A tryptophan on a helix, just past a short glycine- and leucine-bearing loop, is the most distinctive residue of this site on a bacterial TIR domain-containing protein. The binder was a 91-residue minibinder with three helices and a short strand near its C-terminus. All structures and effects described here were computed by prediction, and none was measured.

Target sequence: MAYRNGVYVAFNGCNTTDPTQSDIKYFNIMKAWASNGNIEFNFVNSHDKTYAVNDNSKLITLKSRLQERMRNSKSMVLIITEHSNANRGLLGWEIEQCIKTYKLPIIVAYTMCSGKLTSISSYKKYWPEKLKEFIDKDKVKTIHIPLKKELILKAINDFSVNDMPNYTITVYKESVYDELLK

Starting binder: MLFDDLDDDGELELLELLDEALDKFFEKIMSSDDDSDEEFEKDLEEFIKETFPNKSEEKRKKLKDKAKDYLDQMIEQYEFLASIKLNIDSH

Modelled complex:
Amino acid sequence: MAYRNGVYVAFNGCNTTDPTQSDIKYFNIMKAWASNGNIEFNFVNSHDKTYAVNDNSKLITLKSRLQERMRNSKSMVLIITEHSNANRGLLGWEIEQCIKTYKLPIIVAYTMCSGKLTSISSYKKYWPEKLKEFIDKDKVKTIHIPLKKELILKAINDFSVNDMPNYTITVYKESVYDELLK
Amino acid sequence: MLFDDLDDDGELELLELLDEALDKFFEKIMSSDDDSDEEFEKDLEEFIKETFPNKSEEKRKKLKDKAKDYLDQMIEQYEFLASIKLNIDSH
């Protein structure tokens, strides 16, 4: 039974020692969208924090929990910032797992794209190393959009493990943007 | 700010270098085929020695403690982010 309604969200910069940095910003943006749109972010107020005897046990437990979320997801949303190519945190591992183990399509959403995204050539420089590797080898199906609510919703509805993009790199035609952003 | 616990600007730069190096260390551990490395403490200690070979044993211990704090922060952040679910059923 494939009750995979989730979306695995990832972005670079989760593991900075400065808690005022960008991770909260993108979380707050998606949280605001959930309160005003057709997408509901179901925050499970988890009291299931990792409590382990040693540090390796904590990391193994985290790995298992992230893999469970990936297993229950129909797609991955990868949020690209100007620093995503810097390979911070566990992002490389997350990308590899979502692609190799769980076979998810990747919705690549760009924070620095202010308009329509109909060509990706100027955005390739922001790709995390692992994403670039899988795209160059044609081992993943991707759809590239600006980080905008209407485009996120459309991509989530259009693509899943059961309705993959046809190509390694997909962009929407300009007419799609004209209809969605009127 | 909590930087008052540091001796000088050199220690702040050292901690930033630690943060960047730790990303690679933990990603390697997550990608390992052997998920139950019982020698994690030893591996971390060797990592600190290799990364900061010219620092005293006392300073390396302080850096190792900071590395464990980093691990705790990373786990907390990832568990919080992993709790986010997008419900695509329209209402």

Each step mutated the incumbent, the best binder up to that point.

## Step 1: D35->E

The loop mutation D35->E was predicted to be helpful and was carried forward. The aspartate had formed a salt bridge with target K63, whereas the glutamate hydrogen-bonded through its backbone to target N56. Binder D34 took over the bridge and also settled against target I60, so the benefit may have come from a rearranged loop.

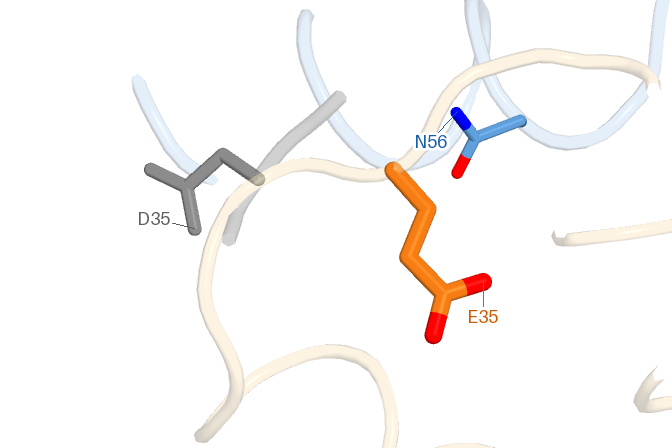
D35->E near target N56, with the old binder laid onto the new pose, the old side chain gray, the new one orange and the target blue. Throughout, dashed lines are the polar contacts of just the one model drawn; the text goes by what most predictions agree on, which may be fewer bonds.

## Step 2: F80->W

F80->W, in helix 3, left predicted affinity about the same, and the incumbent stayed. Phenylalanine had rested against target F27, which the larger tryptophan only grazed. The extra ring surface apparently found no use.

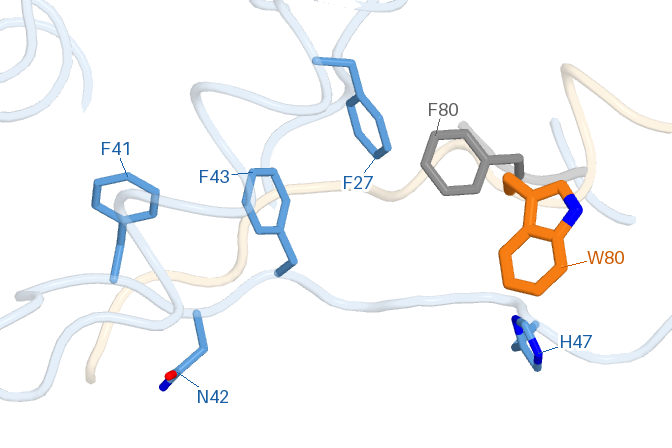
F80->W with target F27, F41, F43 and H47.

## Step 3: A82->L

With A82->L, late in helix 3, the modelled interface improved, giving a new incumbent. Alanine had offered only a backbone hydrogen bond to target R69. Leucine kept it and nestled against target R65, L66 and R69, probably filling space that a methyl group could not. Arginine suits such packing because its charged tip sits on a hydrocarbon stem.

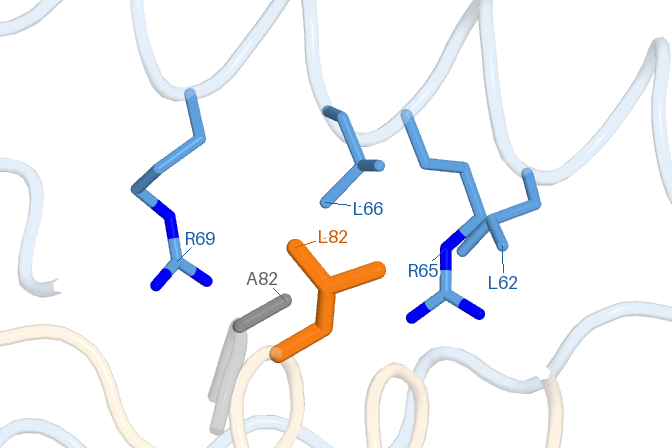
A82->L among target L62, R65, L66 and R69.

## Step 4: Y78->I, L81->Y and I88->R

Combining Y78->I and L81->Y in helix 3 with I88->R in the tail made predicted affinity fall sharply, and the set was dropped. Binder Y78 had lain against target L62, L66 and L90, hydrogen-bonding to E94 and the L90 backbone. Binder L81 had met target F11 and F27, and binder I88 had met target I156.

The mutant could not be placed reliably, so its contacts are unknown. Losing the tyrosine's ring and hydroxyl is a plausible cause, but bulk at position 81 or charge at 88 could also be responsible.

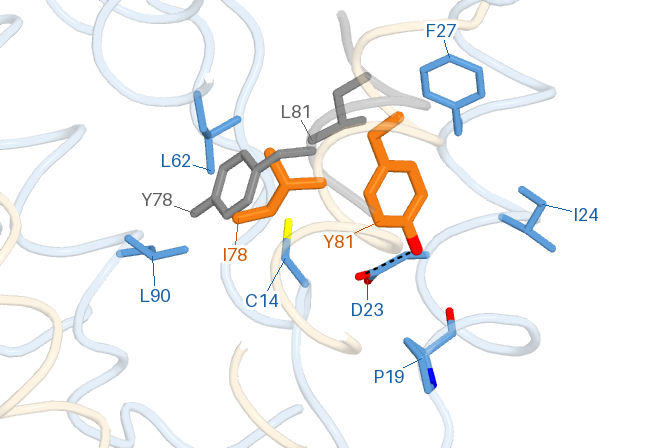
Y78->I and L81->Y with target C14, F27, L62 and L90.

## Step 5: D19->N

D19->N, in helix 1, was predicted to be harmless but did not displace the incumbent. Neither residue held a lasting contact with the target, which probably explains why the charge mattered little.

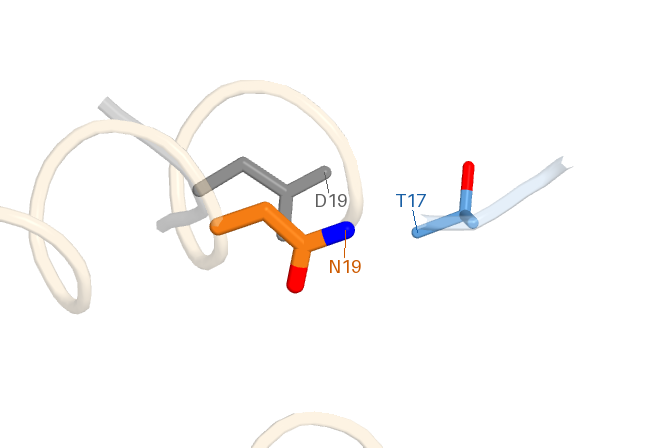
D19->N beside target T17.

## Step 6: I88->L

The tail mutant I88->L was predicted to bind about as well as the incumbent and was not kept. Leucine preserved the contact with target I156 and added N157, while a backbone hydrogen bond with target N5 disappeared. Either branched hydrocarbon seemed to fit.

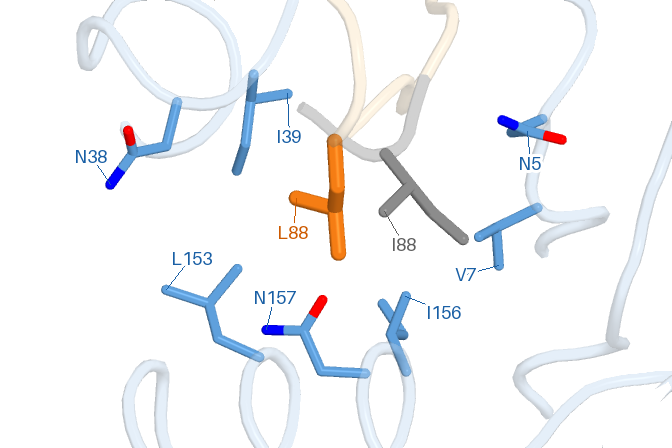
I88->L with target N5, V7, I156 and N157.

## Step 7: M30->L

After M30->L in helix 1, the modelled interface was neither better nor worse, so methionine remained. Both side chains sat among target L59, K63, L90 and W93, the site's tryptophan, although the mutant lost a backbone hydrogen bond to W93. A similarly sized hydrophobic residue appeared sufficient for this patch.

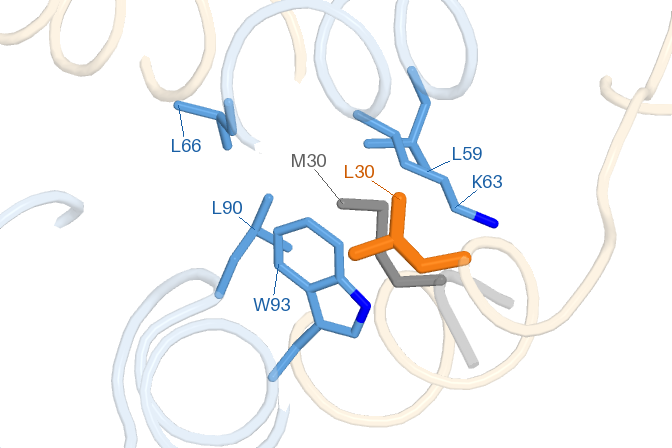
M30->L among target L59, K63, L90 and W93.

## Step 8: L71->V, L81->Q and K85->G

L71->V and L81->Q in helix 3, together with K85->G in the strand, were predicted to be harmful and were discarded. The shorter valine lost hold of target D55. Glutamine kept target F27 but gave up F11, and glycine only brushed target R69, where lysine had packed. A polar amide is generally a poorer match than leucine for an aromatic patch, but this step alone could not apportion the loss.

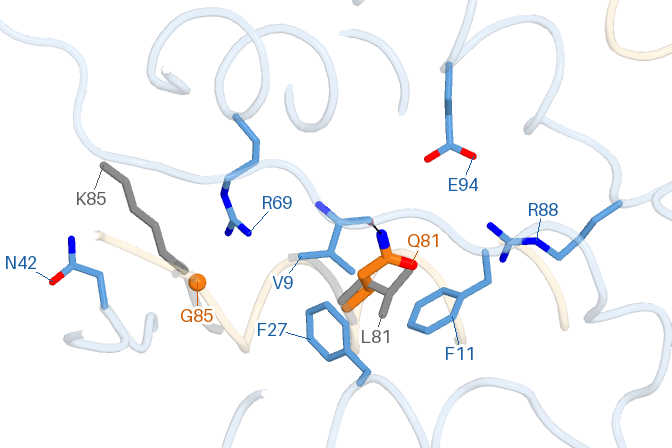
L81->Q and K85->G with target F11, F27, N42 and R69.

## Step 9: K85->G

On its own, K85->G was predicted to be harmless, and the incumbent stood. Packing against target R69 again faded to a light touch, while binder L86 gained contact with target M30. The lysine side chain thus looked dispensable, suggesting that the previous loss involved L71->V, L81->Q or both.

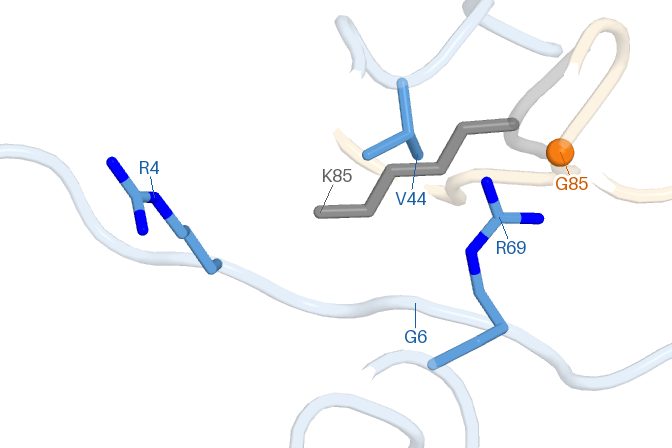
K85->G near target R4, G6, V44 and R69.

## Step 10: I29->V

Predicted affinity held steady with I29->V in helix 1, which was not adopted. Valine reached target L59 as isoleucine had, so the extra carbon seemed to contribute little.

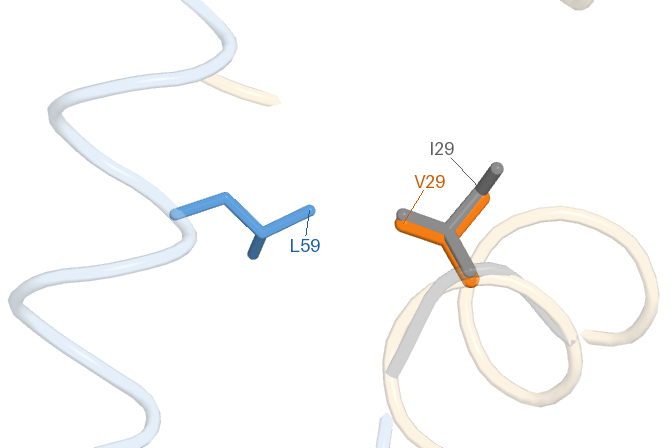
I29->V beside target L59.

## Step 11: E79->Q

E79->Q, in helix 3, made no appreciable difference to predicted binding, and glutamate was retained. In this incumbent it only skimmed target K49 and R65, and glutamine found no stable partner. Neutralizing so marginal a contact presumably cost little.

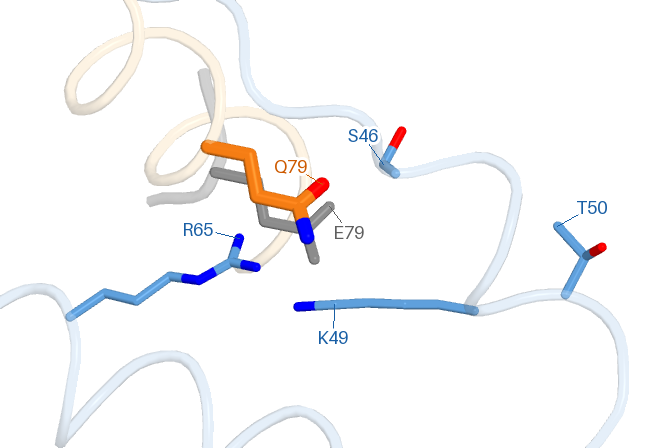
E79->Q with target S46, K49, T50 and R65.

## Step 12: D23->S, E35->L and S83->D

A design carrying D23->S in helix 1, E35->L in the following loop and S83->D at the end of helix 3 was predicted to bind better and became the incumbent. Binder S23 kept the aspartate's contact with target R88 and its hydrogen bond to the G89 backbone, and added target N87. Binder L35 preserved the backbone bond to target N56, suggesting that this contact needed no charge.

Binder S83 had hardly reached target V44, whereas D83 formed a main-chain hydrogen bond with it. Closer seating at either position 23 or 83 could explain the gain, but no mutation was tested separately.

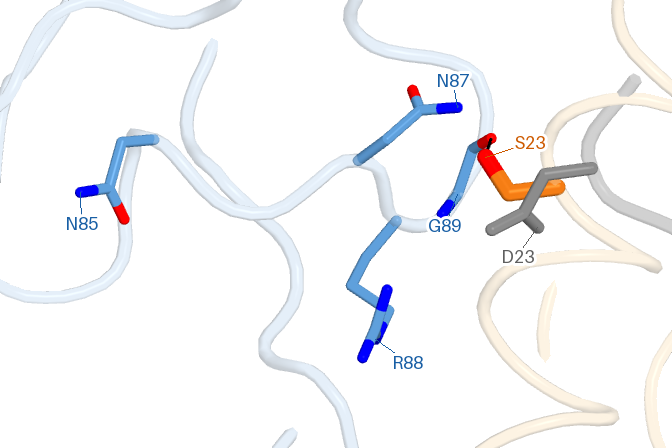
D23->S with target N85, N87, R88 and G89.

## Step 13: H91->Q

At the binder's C-terminus, H91->Q was predicted to be harmless and was left behind. Neither histidine nor glutamine engaged the target consistently, as expected of a position outside the interface.

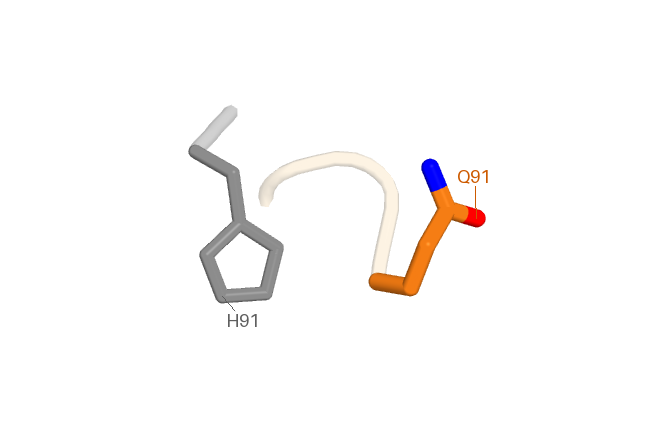
H91->Q, with the old binder laid onto the new pose and no target residue near enough to draw.

## Step 14: E79->T, K85->W and L86->M

With E79->T in helix 3 and K85->W and L86->M in the strand, the modelled interface deteriorated, and the incumbent was kept. Threonine lost the salt bridge that binder E79 now made with target R65. Tryptophan reached target Y8 and V9 and still met R69, but the main-chain pairing with target N42 was gone. Methionine held none of the leucine's contacts with target V7, I39 and F41.

Binder L82 and I84 also lost their backbone bonds to target R69. The strand may have been unseated, though no single mutation can be blamed.

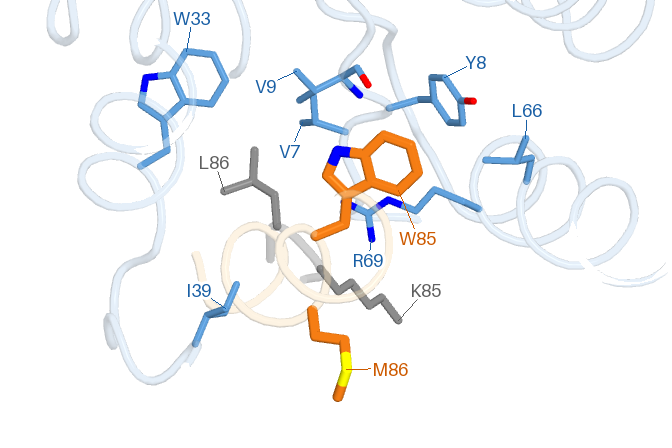
K85->W and L86->M with target V7, Y8, V9, I39 and R69.

## Step 15: Q77->F

Q77->F, in helix 3, left predicted affinity roughly level and was not carried forward. A hydrogen bond to target S22 gave way to packing against target F11 and G13, while binder I84 lost target F43. These gains and losses may have cancelled.

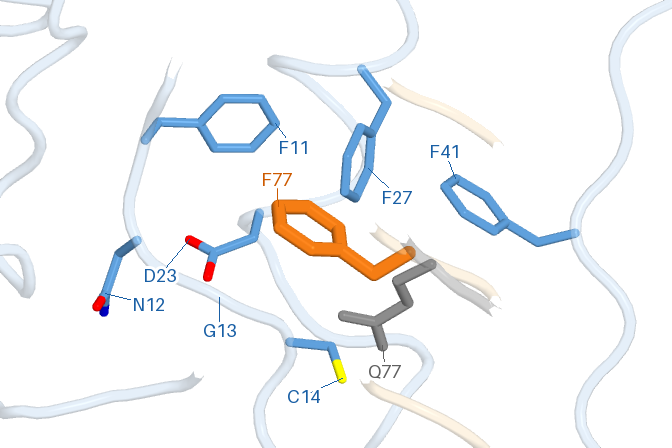
Q77->F among target F11, G13, C14 and F27.

## Step 16: S90->V

The tail mutation S90->V was predicted to be harmless, leaving the incumbent in place. Neither residue made a persistent target contact, so the added hydrophobic surface probably had nothing to cover.

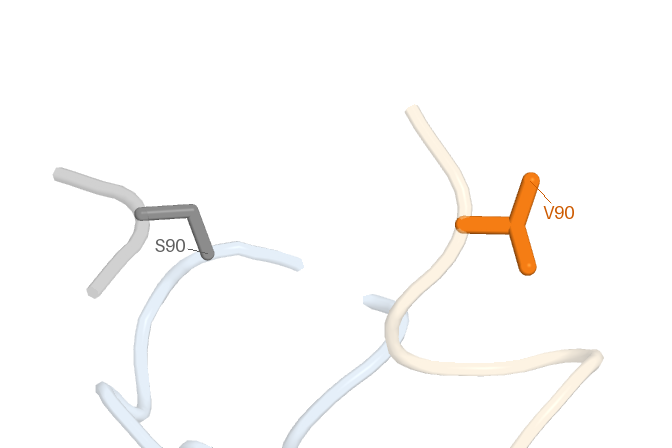
S90->V, with the old binder laid onto the new pose and no target residue within drawing range.

## The resulting design

The best design was the incumbent from step 12, predicted to bind far better than the start. Its net mutations were D23->S, D35->L (by way of glutamate), A82->L and S83->D.

Final binder: MLFDDLDDDGELELLELLDEALSKFFEKIMSSDDLSDEEFEKDLEEFIKETFPNKSEEKRKKLKDKAKDYLDQMIEQYEFLLDIKLNIDSH

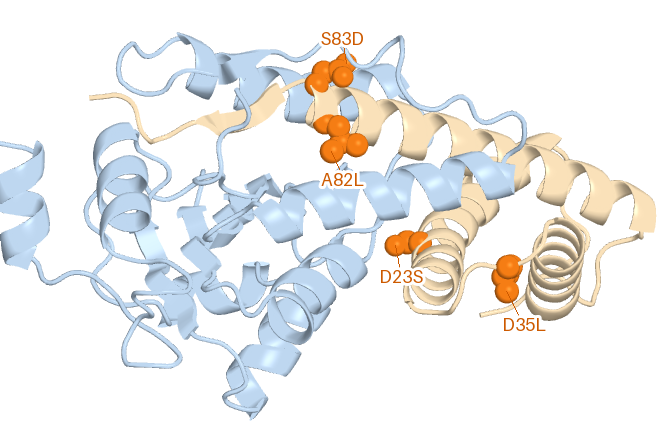
The whole final complex, with the target pale blue, the binder pale orange and side chains that differ from the start as orange spheres.

## What this target wants

The predictions favor hydrophobic side chains along binder helix 3. The clearest case is leucine over alanine at 82, against target R65, L66 and R69. Binder Y78, which combines packing with a hydrogen bond to target E94, and the leucines at 71 and 81 look worth preserving, although they were changed only in groups. Enlarging the ring at 80 or adding one at 77 brought no predicted gain.

Around target W93 and L59, the models accept methionine or leucine at binder position 30 and isoleucine or valine at 29. Small hydrogen-bonding residues at 23 suit the target's G89 backbone. Positions 35 and 83 bonded through their backbones in the best design, so their side-chain preferences remain uncertain.

In the strand and tail, the predictions favor main-chain pairing with target E40 and N42, leucine at 86 against target V7, I39 and F41, and a branched hydrocarbon at 88 beside target I156. Mutations at binder positions 19, 90 and 91 offered nothing. The models disfavor combinations that strip the tyrosine from 78, put a more polar residue at 81 or loosen the strand's hold on the target.